A tryptophan on a helix near the C-terminus is the landmark of this site on GemA, a regulatory protein from Acetobacteraceae. Facing it is a 74-residue minibinder. The structures, and every judgment of whether an edit strengthens, weakens or preserves binding, are computed rather than measured.

Target sequence: MMADNRKGRYAKLSIARKELCLDEDAFRDRLERETGKRSMRQMSIAELDKVLDGFKKDGFRPARRPAVSSRPEVRKVFALWKELAPALRSGGTRESLRAFVKRMVGVDDPNFLSGSQAGVVIEALKAWEKRIHE

Starting binder: SDEEDGVDESELAPEVQAAYLALLRYLRNSPRLRRYVRDVRRLVRMAFEVSKGDARILLQLVRGFAEIFRAEFQ

A model of the two together, with the target as the first chain:
């Protein structure tokens, strides 16, 4: 199974851009200066790591700042789904969770849940966890 | 309970009310699912408050519950 190496690197670079207060043009100019390319999608893994190392020298600290999209309520949804997985006919896959949130609140992925939508989903999952062993 | 854990059904748009009552009937008539009746009533009440009674949001939620009970918790 392949790790999501490119996606993780994109997330770290997006955090670095935000923390270093770079607008899009400044960010693209930095990428071009470091690699000759203005888009992360054009870069090899090695080039992405080179750019990230450059940001670390400028004071970016990726281990201290999780991705902005990793909201606590969204993490809770994933955690509860994982706990339910042995009891679910679907086996608790990411695809089945997407189907669940789409059915319940009309949202295509748990990361797109609003705070209130996440609250509804969380309470539904808690109720099912509580009753599943009865 | 009789203490009205759920939403006032008369406050639901007609199509939501019909789907909600059908869902509750389905749960009550199933020995394995009956224990979820109070939980579903509470969740629909919460969703009503959060959505300010929006019929499309509530209808989707109620139909979603029905589908999930059929698909995952039989």
């Amino acid at each position: 199974m392949m790790a999501d190496n490119r996606k993780g690197r994109y997330a770290k670079l997006s955090i670095a851009r935000k923390e270093l207060c770079l607008d899009e043009d400044a960010f693209r100019d930095r990428l071009e200066r470091e690699t000759g390319k203005r888009s992360m999608r054009q870069m090899s893994i090695a080039e992405l790591d080179k750019v990230l190392d450059g940001f670390k020298k400028d004071g970016f600290r990726p281990a201290r700042r999780p991705a902005v999209s990793s909201r606590p309520e969204v993490r809770k949804v994933f955690a509860l789904w994982k706990e339910l997985a042995p009891a679910l006919r679907s086996g608790g896959t990411r695809e089945s969770l997407r189907a669940f949130v789409k059915r319940m609140v009309g949202v295509d992925d748990p990361n797109f849940l609003s705070g209130s939508q996440a609250g509804v989903v969380i309470e539904a999952l808690k109720a099912w966890e509580k009753r599943i062993h009865e | 309970s009789d203490e009205e854990d759920g939403v006032d059904e008369s406050e639901l748009a007609p199509e939501v009310q019909a789907a909600y009552l059908a869902l509750l009937r389905y749960l009550r008539n199933s020995p394995r699912l009956r224990r979820y009746v109070r939980d579903v009533r509470r969740l629909v009440r919460m969703a009503f408050e959060v959505s300010k009674g929006d019929a499309r949001i509530l209808l989707q939620l109620v139909r979603g519950f029905a589908e999930i009970f059929r698909a995952e918790f039989q």

That tryptophan is the target's W128, and the binder surrounds it with Y36, F65, I68, F69 and F73. The binder's second helix runs along the target from S116 to E134, while its third crosses the target's M104 and ends beside the target's loop of L88, R89 and S90.

The first trial is E72M, at the end of the binder's third helix. The glutamate rests against the target's L88 and hydrogen-bonds to the backbone of R89 and S90 and to the S90 side chain. In summary, E72M is a predicted setback. The variant has no reliable pose, but methionine presumably cannot replace the carboxylate's hydrogen bonds.

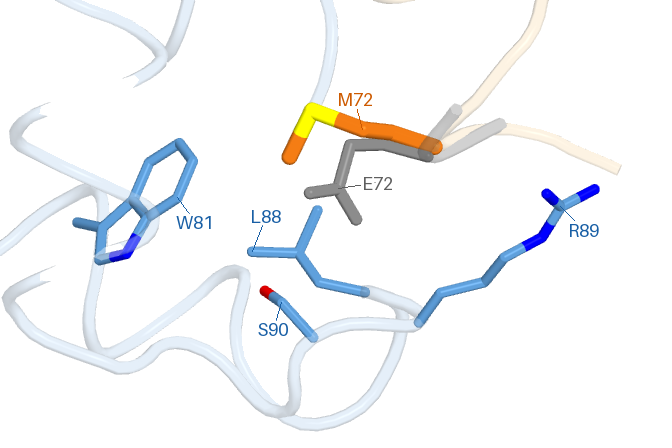
E72M beside the target's L88, R89 and S90, with the old side chain gray, the new one orange and target residues blue. Throughout, dashed lines are the polar contacts of just the one model drawn; the text counts only contacts that most of the models share.

E72R exchanges the same loop-binding glutamate for arginine. Against the best design so far, still the starting one, it loses heavily on predicted affinity. Its placement is uncertain. I suspect a double cost: backbone amides lose an acceptor, and a positive charge arrives near the target's R89.

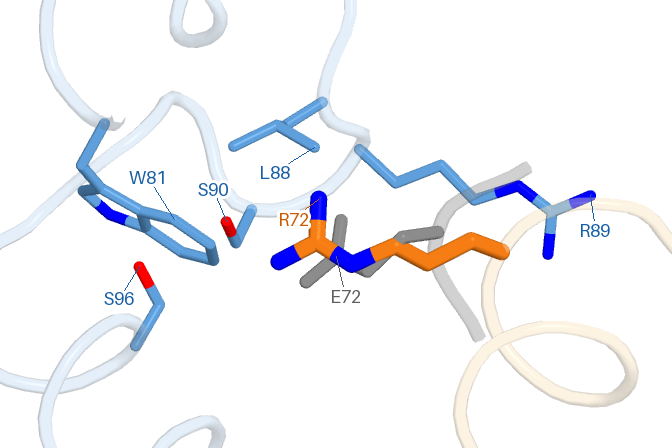
E72R laid onto the earlier design's pose, near the target's L88, R89 and S90.

F73G removes a ring that leans on the target's W128 from the binder's tail. The modelled interface is likely worse than that of the best design so far. No dependable structure emerges, though glycine would be expected to uncover part of the tryptophan and loosen the tail.

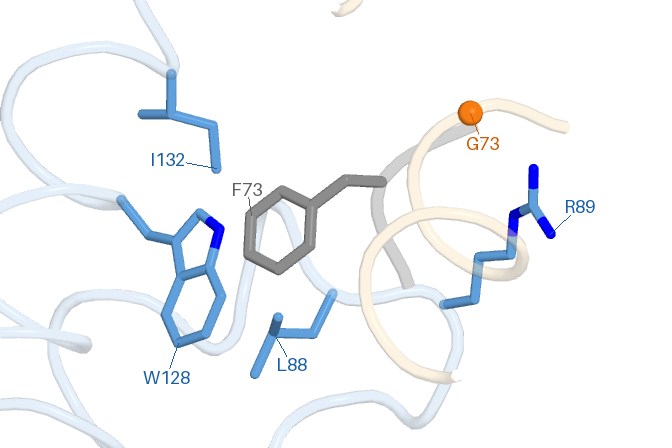
F73G overlaid on the earlier pose, with the target's L88, W128 and I132.

E72L puts leucine where the binder's glutamate meets the target's L88, R89 and S90. Following this edit, the binder is predicted to bind more weakly. The new contacts cannot be assigned. Leucine might suit the neighbouring L88, but like methionine it offers the loop's polar groups little.

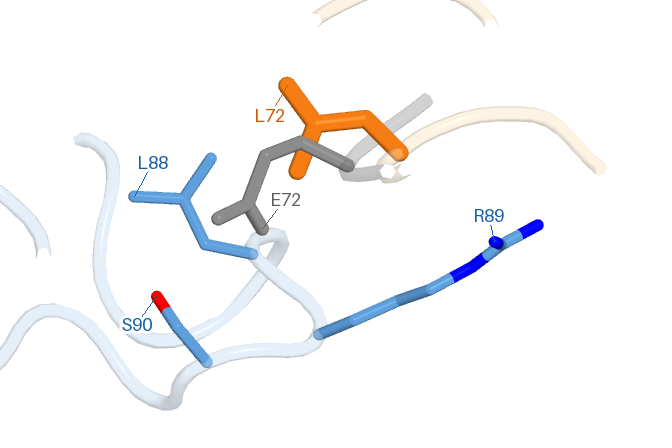
E72L placed on the earlier pose, beside the target's L88, R89 and S90.

R42Q/L43G changes adjacent residues in the binder's second helix. R42 has no steady partner, whereas L43 lies against the target's E123 and A124. For the modelled complex, this is a strongly affinity-reducing change, and it leaves no convincing pose. Lost leucine packing and a helix destabilized by glycine are plausible causes, but the two edits cannot be separated.

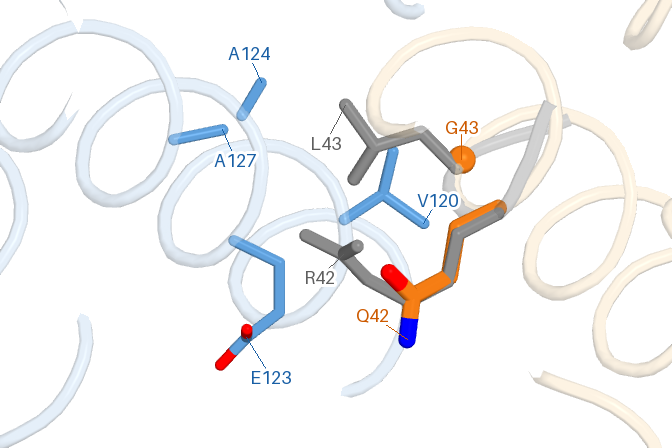
R42Q/L43G laid onto the earlier pose, opposite the target's V120, E123, A124 and A127.

F73Y adds a hydroxyl to the binder's tail ring, which touches the target's W128. The bottom line is poorer predicted binding. The geometry is unresolved, but since glycine also falls short, the position seems to favor a side chain both substantial and wholly nonpolar.

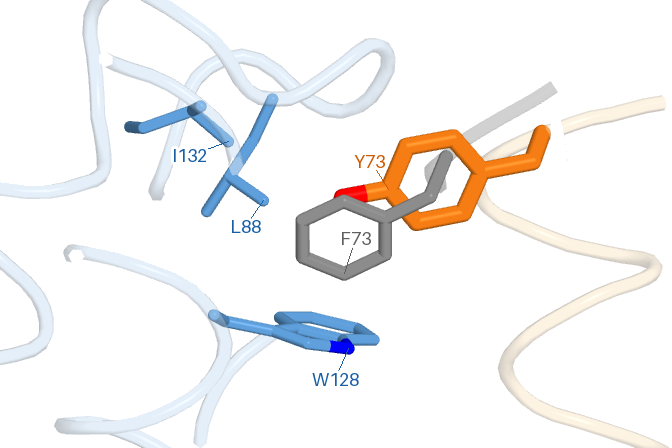
F73Y with the target's L88, W128 and I132.

E67R reverses a charge in the binder's third helix, where glutamate lies against the target's R103. The prediction amounts to a setback. With no trustworthy pose to inspect, repulsion between the two arginines is a reasonable guess. The starting design remains the best so far.

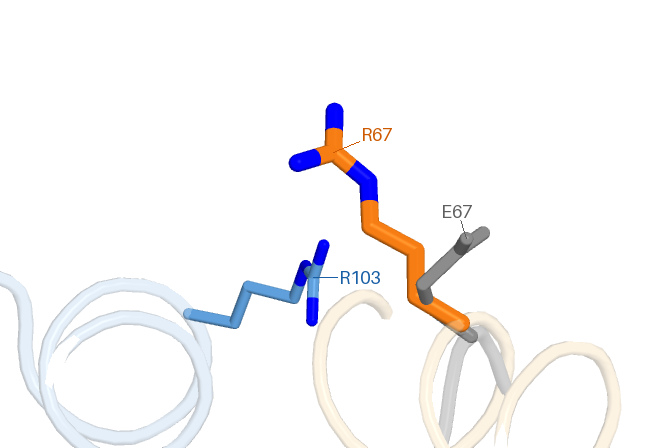
E67R next to the target's R103.

F65L trims a third-helix residue that contacts the target's M104 and W128. Against the best design so far, the variant wins on predicted affinity by a wide margin and is carried forward. Leucine keeps the W128 contact but gives up M104. Elsewhere, the binder's L43 reaches the target's V120, and the binder's R42 comes close to the like-charged R131 of the target. Perhaps the smaller side chain lets the helices seat better, although these contacts hardly explain so large a gain.

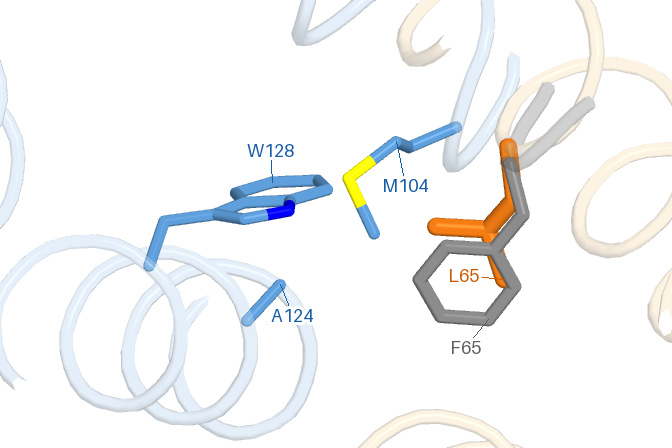
F65L among the target's M104, A124 and W128.

R35A shortens a second-helix arginine that now lies along the target's R131. The computed interface is likely worse than that of the F65L design, so arginine stays. Alanine still touches R131 and hydrogen-bonds to it through its own backbone. The binder's L65 also picks up the target's M104, and the unfavorable approach of the binder's R42 disappears. These contacts do not account for the loss, though it may matter that alanine offers no charge to the target's nearby E134.

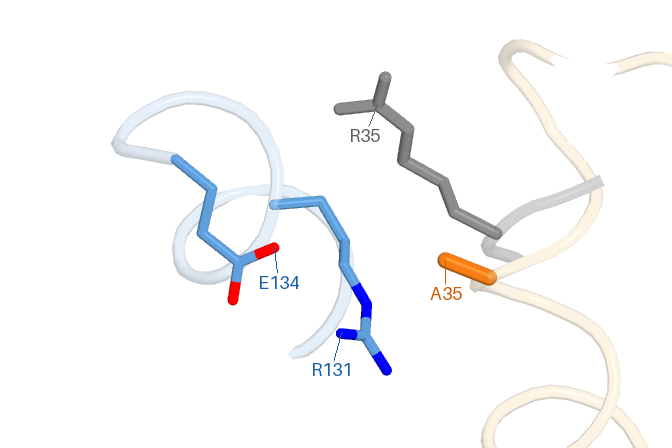
R35A with the target's R131 and E134.

F69Y adds a hydroxyl to a third-helix ring resting on the target's W128. After this edit the binder is expected to bind more weakly, and phenylalanine is retained. Tyrosine keeps the packing and hydrogen-bonds to W128, while the backbone of the binder's A71 bonds to the target's R89. However, the binder's L65 comes off W128 and its F73 off the target's L88. The added hydrogen bonds apparently do not pay for the disturbed packing.

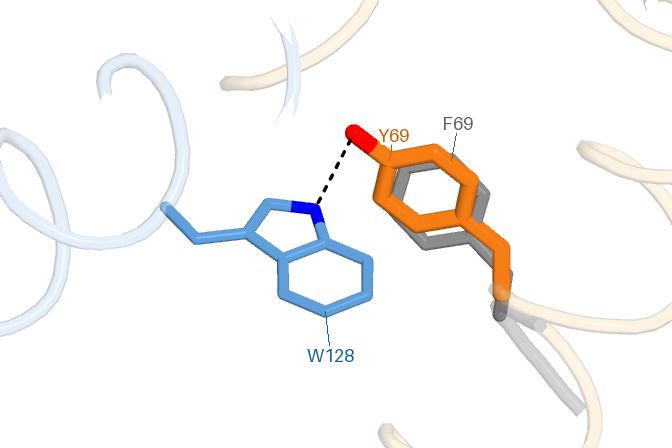
F69Y beside the target's W128.

D39W replaces a second-helix aspartate that sits against the target's A127 and forms a salt bridge with its R131. In the computed complex, this sharply reduces affinity. The variant cannot be placed with confidence. Tryptophan necessarily forfeits the salt bridge and is probably too large for a spot so close to the target's helix.

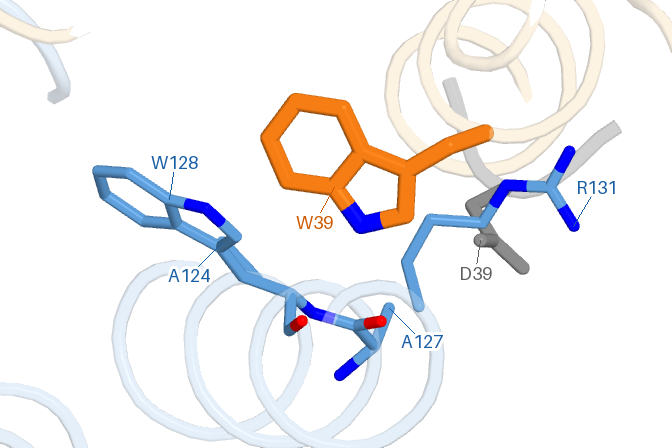
D39W with the target's A124, A127, W128 and R131.

A47E introduces a charge at a second-helix position with no consistent target contact. The upshot is that predicted binding is essentially unaffected, and alanine is kept. The glutamate only grazes the target's V120, while the binder's L43 loses V120 and its I68 loses the target's W128. The position seems peripheral enough to tolerate a charge without profiting from it.

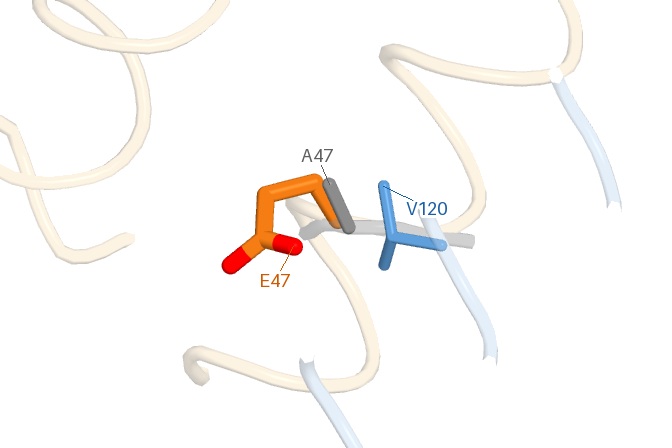
A47E near the target's V120.

L65D puts aspartate in place of the binder's leucine against the target's W128. In short, this is a large predicted setback, with no well-defined pose. Burying a carboxylate among nonpolar groups is the likely penalty. Position 65 evidently does not just reward smaller size, and leucine stays.

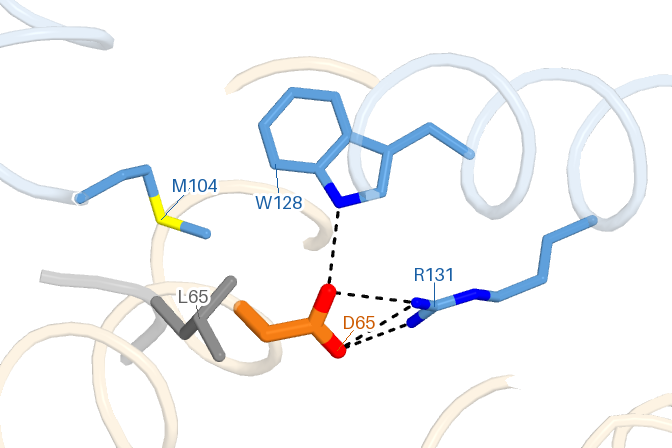
L65D with the target's M104, W128 and R131.

L61F/A71S alters two places in the binder's third helix: L61 contacts the target's M104, and A71 just brushes its R89. Against the best design so far, the pair wins on predicted affinity and joins F65L. Phenylalanine spans the target's M104 and V120, while serine remains marginal. The binder's L65 gains M104, and its V50 takes up V120 as its L43 lets go. The binder's R42 leaves the target's R131 for a salt bridge with E123, though the binder's E67 loses one with the target's R103. Broader packing by the ring is an attractive explanation, but neither edit is tested alone.

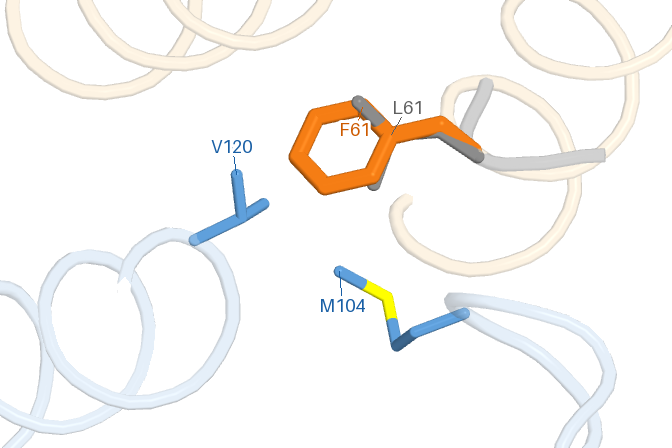
L61F with the target's M104 and V120.

V50I adds a carbon to a second-helix valine touching the target's V120. The predicted interface is likely worse than that of the best design so far, so valine remains. Isoleucine keeps V120 and also reaches the target's S116. The contacts leave the loss unexplained, although crowding at this edge is possible.

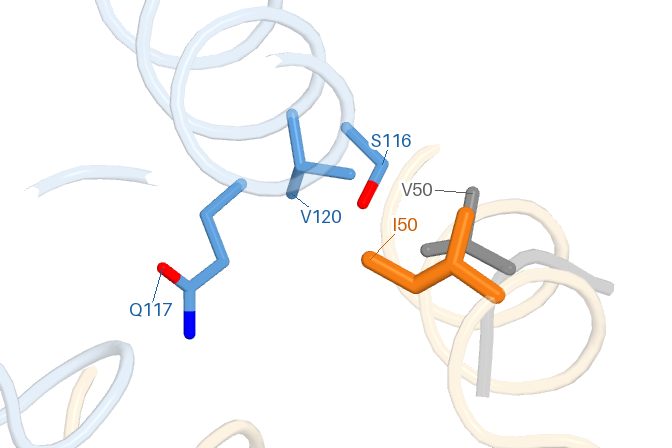
V50I beside the target's S116, Q117 and V120.

S71W installs a large ring where the binder's serine skims the target's R89. With this edit, binding is predicted to be weaker, and serine is kept. Tryptophan makes no more than glancing contact either, although the binder's E67 regains its salt bridge to the target's R103. The ring probably adds exposed hydrophobic surface with nothing to bury it against.

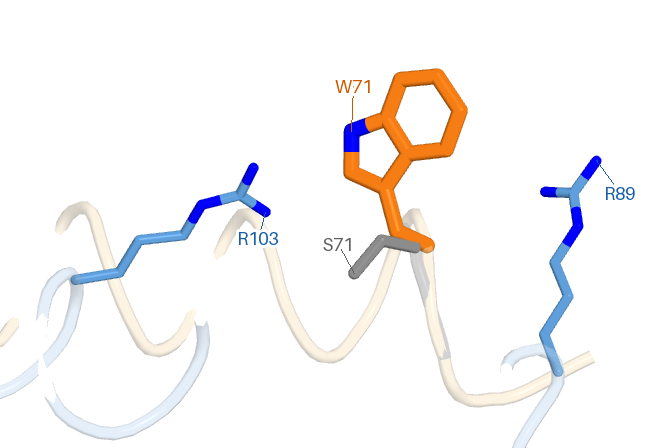
S71W near the target's R89 and R103.

I68T puts a smaller, polar residue in the third helix, where isoleucine contacts the target's F100 and W128. For the modelled complex, this is an affinity-enhancing change, and it is kept. Threonine preserves both contacts and adds a hydrogen bond to the target's R103, while the binder's Q60 gains contact with the target's V105. Unlike the hydroxyl tried at position 69, this one seems to find a partner without sacrificing packing.

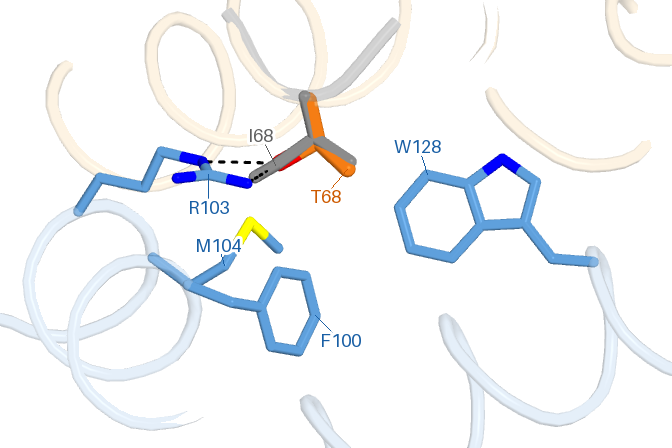
I68T among the target's F100, R103, M104 and W128.

The best design overall is L61F/F65L/I68T/A71S, which has a confidently modelled interface and is predicted to bind far better than the start.

Its sequence: SDEEDGVDESELAPEVQAAYLALLRYLRNSPRLRRYVRDVRRLVRMAFEVSKGDARILLQFVRGLAETFRSEFQ

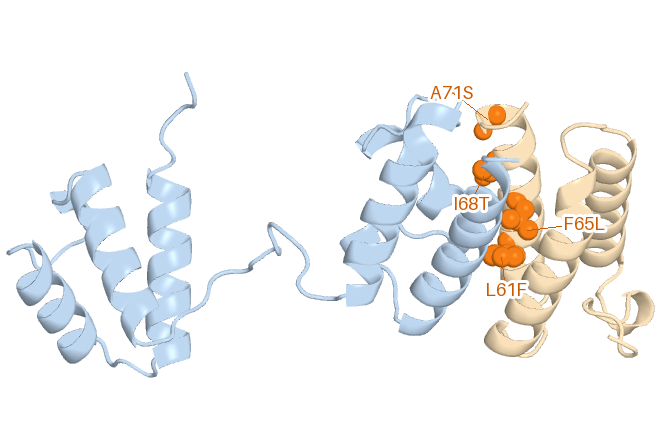
The whole final complex, with the target pale blue, the binder pale orange and the side chains that differ from the start as orange spheres.

The predictions favor a close-fitting, largely nonpolar collar around the target's W128, built from the binder's Y36, L65, T68, F69 and F73. Position 65 does better with leucine than with phenylalanine or aspartate, and positions 69 and 73 prefer phenylalanine to tyrosine. Position 68 suits threonine, which can pack while bonding to the target's R103. Next door, the binder's L43, M46, V50 and F61 cover the target's surface around M104, V120 and A124, with F61 supported only in combination with S71.

Around that core, the predictions favor acidic binder residues: E72 for the target's R89 and S90 loop, D39 for its R131 and E67 beside its R103. The binder's R35 and R42 complement the target's E134 and E123. They argue against hydrophobic or positive replacements at binder position 72, arginine at 67, tryptophan at 39 or 71, extra bulk at 50, and glycine at 73 or, less certainly, 43. On this surface, an added contact seems worth little unless the existing packing and polar anchors fit comfortably around it.